# Mutations in a nanobody against a sigma-70 region 2 domain

The target was an RNA polymerase sigma-70 region 2 domain-containing protein from Microbacteriaceae; sigma factors guide bacterial RNA polymerase to promoters. The binder was a nanobody.

Target sequence: MPSVTDLSDADLVDRTRSGNSTAFGELWRRHARAGRTIARSFTSIDADDLVAEAYTKIFHALSRGHGPIGSFRAYLFTTVRNVAST

Starting binder sequence: QVQLQESGGGLVQAGGSLRLSCAASGTIFSSLTMGWYRQAPGKERELVAGITTGGRTFYADSVKSRFTISRDNAKNTVYLQMNSLKPEDTAVYYCAALRLRDRPEFYWGQGTQVTVSS

Predicted complex (target, then binder):
Amino acid sequence: MPSVTDLSDADLVDRTRSGNSTAFGELWRRHARAGRTIARSFTSIDADDLVAEAYTKIFHALSRGHGPIGSFRAYLFTTVRNVAST
Amino acid sequence: QVQLQESGGGLVQAGGSLRLSCAASGTIFSSLTMGWYRQAPGKERELVAGITTGGRTFYADSVKSRFTISRDNAKNTVYLQMNSLKPEDTAVYYCAALRLRDRPEFYWGQGTQVTVSS
Repeated sequence: MPSVTDLSDADLVDRTRSGNSTAFGELWRRHARAGRTIARSFTSIDADDLVAEAYTKIFHALSRGHGPIGSFRAYLFTTVRNVAST
Repeated sequence: QVQLQESGGGLVQAGGSLRLSCAASGTIFSSLTMGWYRQAPGKERELVAGITTGGRTFYADSVKSRFTISRDNAKNTVYLQMNSLKPEDTAVYYCAALRLRDRPEFYWGQGTQVTVSS
């Protein structure tokens, strides 16, 4: 009933865990700029690739019932950092 | 509408090889992050491999060094070369596409069965 744009990050995470890719798209819309900023702090050349890998891995983790317990933004930072170190 | 068509699945003996293909249509292929997922009966769907628009590749630990993802932007196709196959690689393999522009969308293929017999 409510639009995904009206849901909290926590609600969007829960819906993504249930297989709702539209909810994951809204998480991306809200946080993509921060994700790019985080990626650029680790690299200047392939920031978009780091973000793409990070979001793929976040989607995978959520689909398996894992992912953030708390802040999505903090989880995104950690994921991008881990992706950058490999 | 983005459409993904997998091919190349089948029955193979352990230690053997298969190459999966996924042809994409309905969008600019070079703008997609492509991936392969798999789901065995009674198991959760898991990420197997991914390849970004820039060519960065990533793999599940369980397939590292055995599987290679690649893409051919001229043919709008992503590949998964699977070597040294094991019975535990038996699953339906799904092609996936992620468009990370203004509003990202995730697209799935229909899946192709890979069966590895001992």

Residues are numbered sequentially along each chain, not by an antibody scheme. The structures and effects described here are computed predictions; none has been verified by measurement.

## The site and the starting interface

The target site is mostly helical. It combines an acidic patch (D46, D49 and E53) with an aromatic and nonpolar surface that includes F24, W28, A52, Y55 and F59. H60 and the basic R64 lie at another part of the site.

In the starting model, binder CDR2 covered the acidic patch. R56 formed salt bridges with target D46 and E53, T52 hydrogen-bonded to D49, and the backbone of G54 hydrogen-bonded to D49 as well. F58 lay against E53, T56 and K57. In CDR3, L100 met W28 and A52, P104 met G25 and W28, and F106 met F59. Framework residue E44 paired with R64, while L47 contacted T56 and H60.

Each trial below changed one binder residue in the best design so far.

## Trial 1: R56→L

Versus the best design so far, R56→L was predicted to bind far worse. The original CDR2 arginine bridged D46 and E53, lay against D49 and L50, and used its side chain to hydrogen-bond to the backbone of V83. With leucine, the model could not place the binder reliably. A likely reason is that leucine has no charge to offer the acidic patch. The starting design was retained.

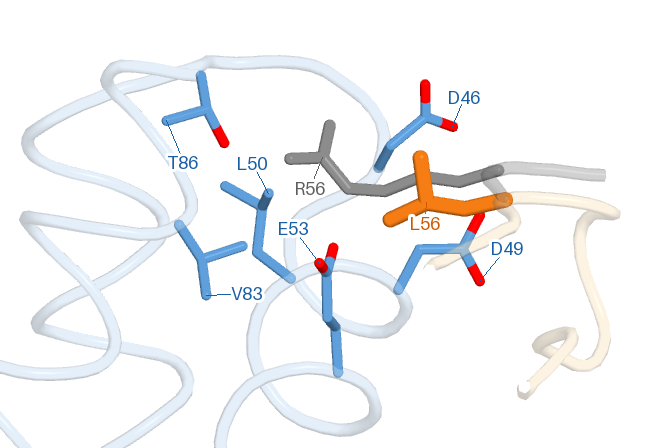
R56→L near target residues D46, D49, L50 and E53, with the old side chain in gray, the new one in orange and the target's residues in blue. Only one of the repeated predictions is pictured each time, with dashes for its possible hydrogen bonds; the text counts only contacts that most of the models share.

## Trial 2: R56→T

The interaction made by the R56→T variant was predicted to lose a great deal of strength against the best design so far. Threonine replaced the same arginine, and again no reliable placement emerged. Threonine is polar but uncharged, so it could not restore the salt bridges; polarity alone was probably not enough here. R56 stayed.

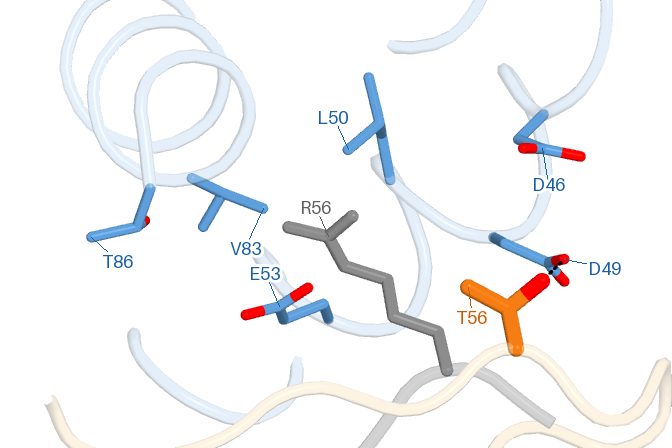
R56→T near target residues D46, D49, L50 and E53.

## Trial 3: P104→F

It was the P104→F variant whose binding was assessed next, and that binding was predicted to be far stronger than that of the best design so far. In CDR3, P104 had touched G25 and W28. F104 kept both contacts and added S21 and F24, while L100 gained contact with Y55. The larger aromatic side chain probably suited this partly aromatic surface better. P104→F was carried forward.

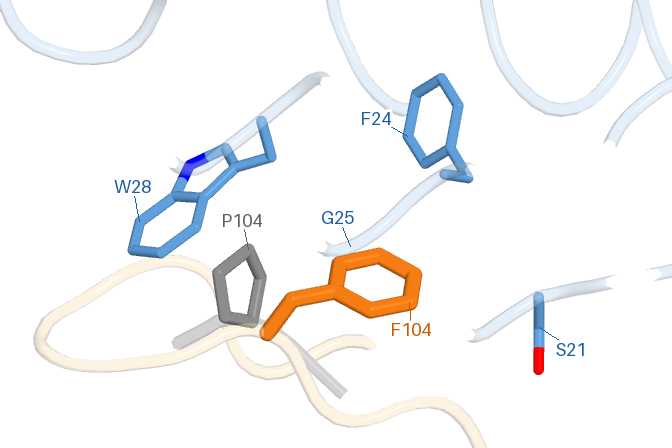
P104→F near target residues S21, F24, G25 and W28.

## Trial 4: D102→P

Owing to D102→P, the complex was predicted to weaken. D102, in CDR3, had made only marginal contact with W28, and P102 made no lasting contact with the target. The backbone of L100 gained a hydrogen bond to W28, but binder R101 also came near target R36, which carries the same charge. That repulsion may have contributed. The design with F104 remained the best.

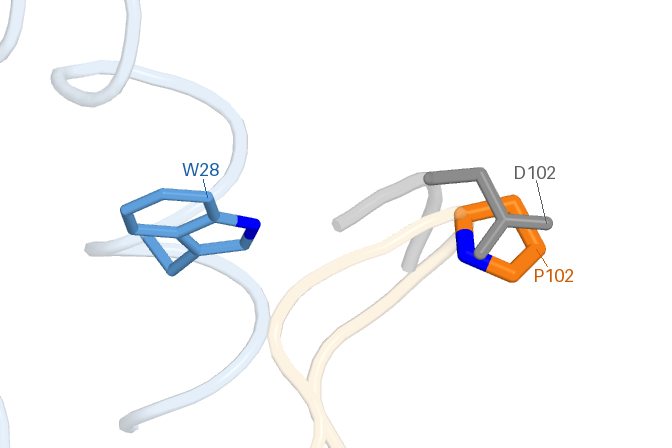
D102→P near target residue W28.

## Trial 5: F58→R

Under F58→R, binding to the target was predicted to be far worse. F58, in CDR2, had lain against E53 and T56. The arginine variant gave no trustworthy placement, despite the acidic residue nearby. Losing the aromatic, nonpolar side chain probably cost more than a new positive charge could return. F58 was kept.

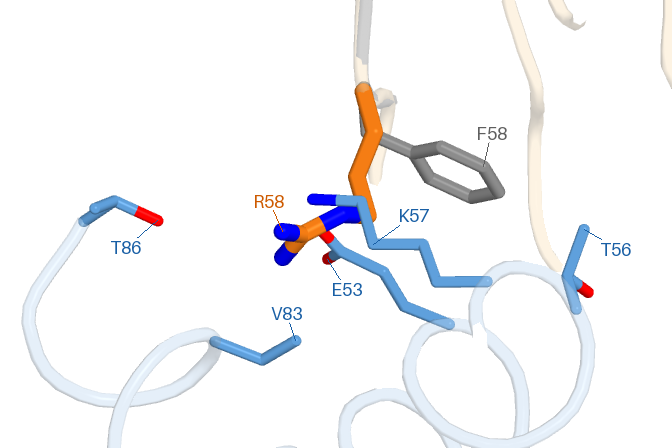
F58→R, with the variant laid onto the earlier design's pose, near target residues E53, T56 and K57.

## Trial 6: R101→T

Should the binder carry R101→T, its affinity for the target would be expected to hold roughly steady. R101, in CDR3, had only grazed W28 in the best design so far; in the variant, the backbone of T101 hydrogen-bonded to W28. The arginine side chain probably contributed little, since removing its charge made little predicted difference. The mutation was not carried forward.

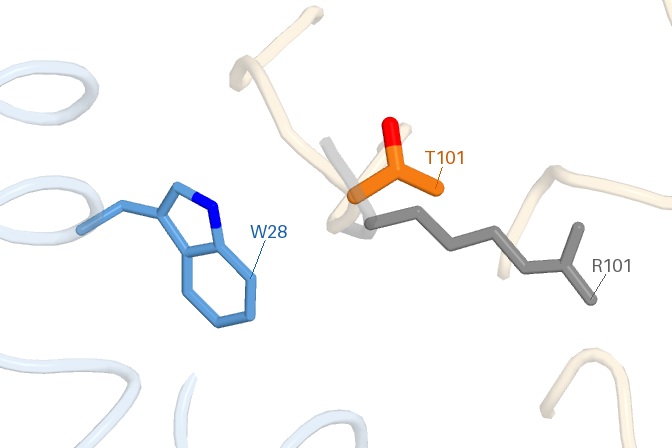
R101→T near target residue W28.

## Trial 7: F58→T

Versus the best design so far, F58→T was predicted to bind far worse. T58 lost the contacts that F58 had made with E53 and T56, and kept no lasting hold on the target. Framework residue Y37 also lost contact with H60, and T52 lost contact with A52. Threonine is probably too small and too polar to replace phenylalanine here. F58 stayed.

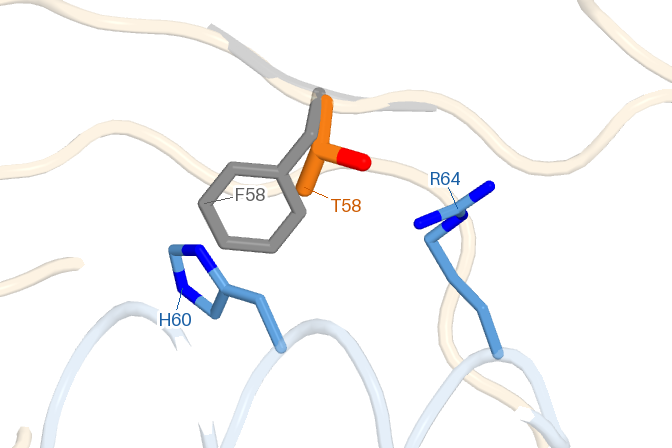
F58→T, with the old binder laid onto the new pose, near target residues H60 and R64.

## Trial 8: G54→Y

The interaction made by the G54→Y variant was predicted to lose much of its strength against the best design so far. The backbone of G54, in CDR2, had hydrogen-bonded to D49. Y54 still lay against D49, but that hydrogen bond was gone. The bulk of tyrosine probably disturbed a close approach that glycine had allowed. G54 was retained.

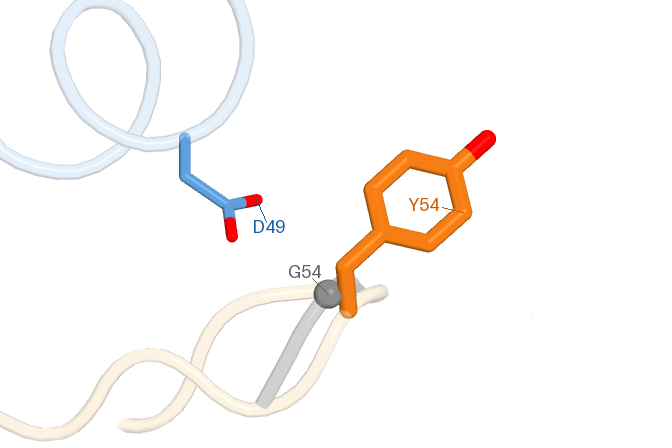
G54→Y near target residue D49.

## Trial 9: L100→F

It was the L100→F variant whose binding was assessed here, and that binding was predicted to be stronger than that of the best design so far. F100 kept the CDR3 contacts of L100 with W28, A52 and Y55. Elsewhere, R56 regained its salt bridge with D46, while F104 lost contact with S21. An aromatic ring probably suited the W28 and Y55 surroundings better than leucine did. L100→F joined P104→F in the best design so far.

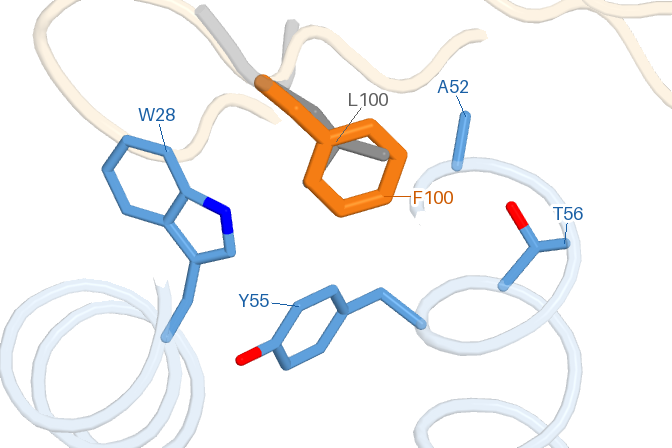
L100→F near target residues W28, A52, Y55 and T56.

## Trial 10: R101→G

Owing to R101→G, the complex was predicted to change little in strength. The marginal contact of R101 with W28 gave way to a backbone hydrogen bond from G101, while R56 lost its salt bridge with D46. As with threonine, losing the arginine side chain carried no clear predicted cost, so that side chain was probably not essential. R101 was kept.

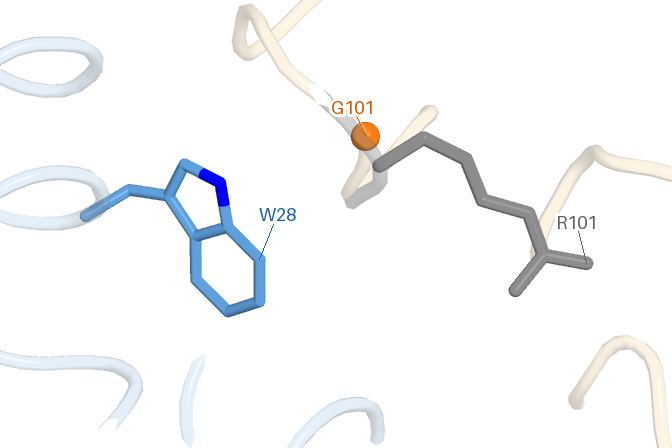
R101→G near target residue W28.

## Trial 11: T33→F

Under T33→F, binding to the target was predicted to be far worse. T33, in CDR1, had only skimmed A52 and T56. F33 made firmer contact with A52, but R56 lost its salt bridge with D46. That loss had also occurred in R101→G without a clear penalty, so it does not by itself explain the drop; phenylalanine may simply have been too large here. T33 stayed.

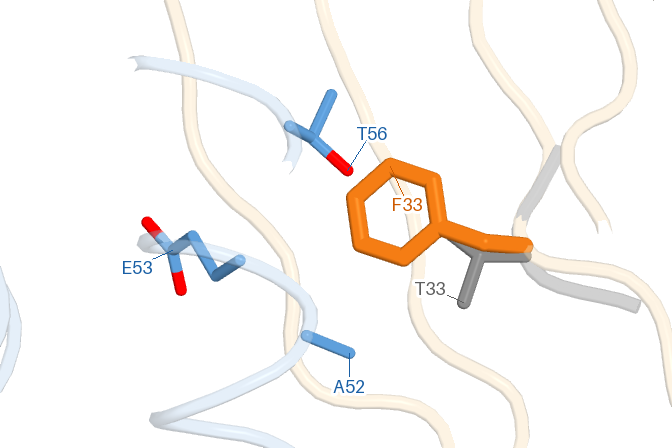
T33→F near target residues A52, E53 and T56.

## Trial 12: D102→P with F100 and F104

Should the binder carry D102→P, its affinity for the target would be expected to fall. This repeated the earlier mutation, now with F100 present. D102's slight contact with W28 disappeared, although F104 regained S21. The contacts do not fully explain the decline; proline's restricted backbone may have suited the loop poorly. D102 was retained.

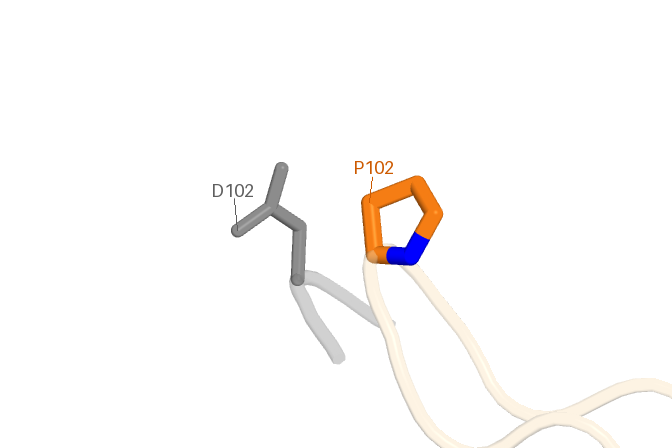
D102→P, with no target residue close enough to be drawn.

## Trial 13: R103→P

Versus the best design so far, R103→P was predicted to bind worse. R103, in CDR3, had touched W28 only lightly, and P103 made no lasting contact. F104 regained S21, but R56 lost its salt bridge with D46, F58 lost K57 and L98 lost T56. Proline's backbone restriction is again a possible cause. R103 stayed.

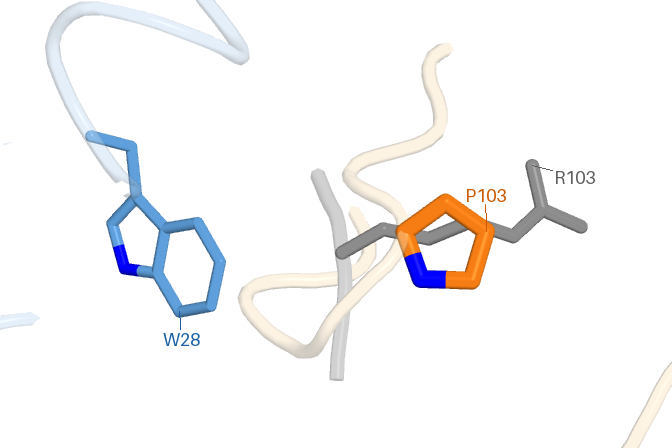
R103→P near target residue W28.

## Trial 14: T53→P

The interaction made by the T53→P variant was predicted to keep roughly the strength of the best design so far. In CDR2, both T53 and P53 made only slight contact with D49. F104 gained S21 while L98 lost T56. With so little contact at this position, its side chain probably mattered little. The mutation was not adopted.

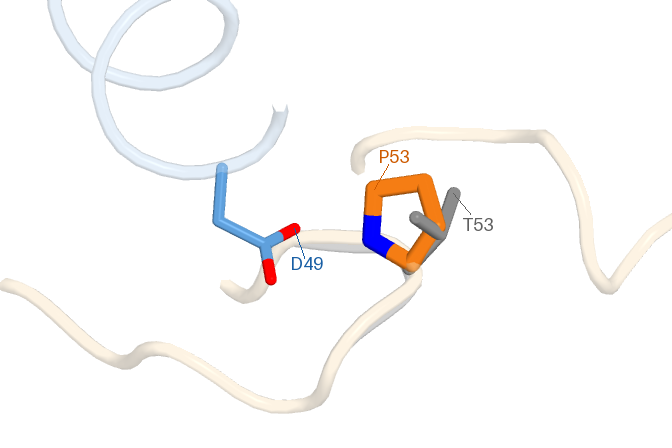
T53→P near target residue D49.

## Trial 15: T53→S

It was the T53→S variant whose binding was assessed here, and that binding was predicted to be about on par with that of the best design so far. S53 preserved the slight contact with D49. Serine is also small and polar, so a similar result is unsurprising. T53 remained.

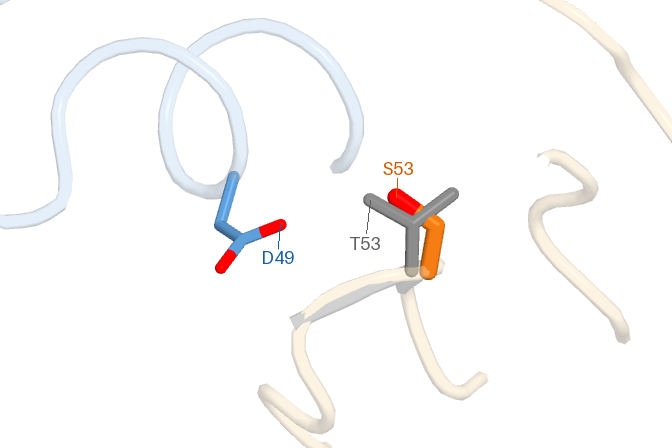
T53→S near target residue D49.

## Trial 16: T52→K

Owing to T52→K, the complex was predicted to weaken greatly. T52, in CDR2, had hydrogen-bonded to D49 and lain against D49 and A52. No dependable placement was found for the lysine variant. Its positive charge might have been expected to suit the acidic patch, so charge alone does not explain the result; the longer side chain may have fitted poorly. T52 was kept.

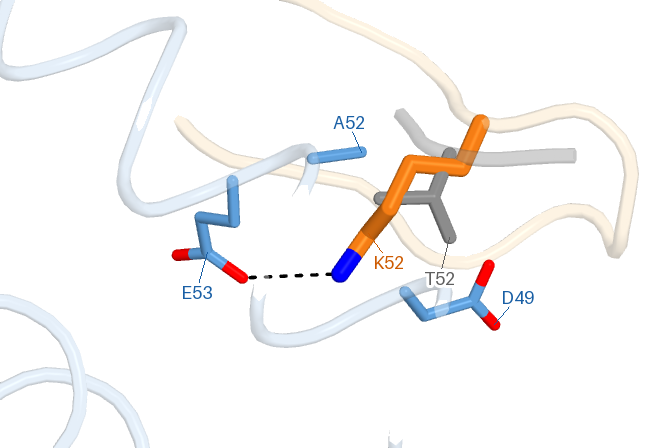
T52→K near target residues D49, A52 and E53.

## Trial 17: L98→I

Under L98→I, binding to the target was predicted to be worse. Both L98 and I98, in CDR3, contacted T56. Elsewhere, E44 lost its salt bridge with R64, R56 lost the one with D46, and F104 lost contact with F59. The altered side-chain shape may have shifted the fit, but the contacts do not prove this. L98 stayed.

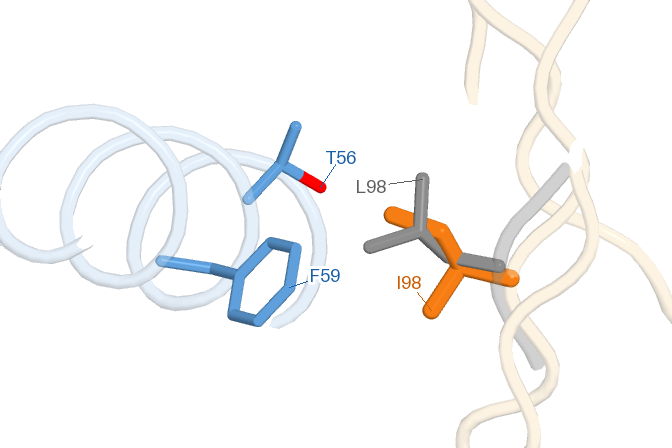
L98→I near target residues T56 and F59.

## The final design

The overall best design carried P104→F and L100→F, and was predicted to bind far better than the starting design.

Final binder sequence: QVQLQESGGGLVQAGGSLRLSCAASGTIFSSLTMGWYRQAPGKERELVAGITTGGRTFYADSVKSRFTISRDNAKNTVYLQMNSLKPEDTAVYYCAALRFRDRFEFYWGQGTQVTVSS

In its model, F100 met W28, A52 and Y55, while F104 met F24, G25 and F59. R56 bridged D46 and E53, and the contacts of T52 and G54 with D49 remained.

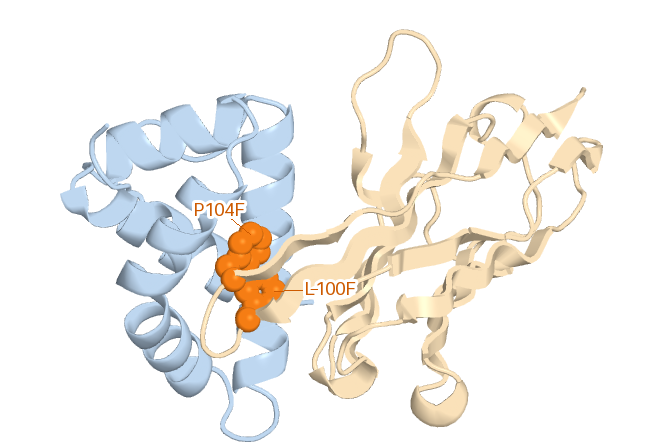
The whole final complex, with the target in pale blue, the binder in pale orange and the side chains that differ from the start as orange spheres.

## What this target wants from a binder

The predictions favor a positive charge facing the acidic patch: R56 met D46 and E53, and neither leucine nor threonine could replace it. Charge was not interchangeable between positions, however, since arginine at 58 and lysine at 52 were both predicted to be highly damaging. Position 58 favored phenylalanine over arginine or threonine, position 52 favored threonine over lysine, and position 54 favored glycine over tyrosine beside D49.

Across the surface around F24, W28 and Y55, the predictions favor large aromatic side chains at 100 and 104. That preference did not extend to position 33, where phenylalanine was strongly disfavored. Leucine was favored over isoleucine at 98, though the reason is uncertain.

Positions 53 and 101 tolerated the substitutions tried, so they appear to offer freedom rather than an evident route to stronger binding. Proline is best avoided at 102 and 103, although it was tolerated at 53. E44, L47 and F106 also contributed contacts in the final model, but none was mutated, so their individual importance remains untested.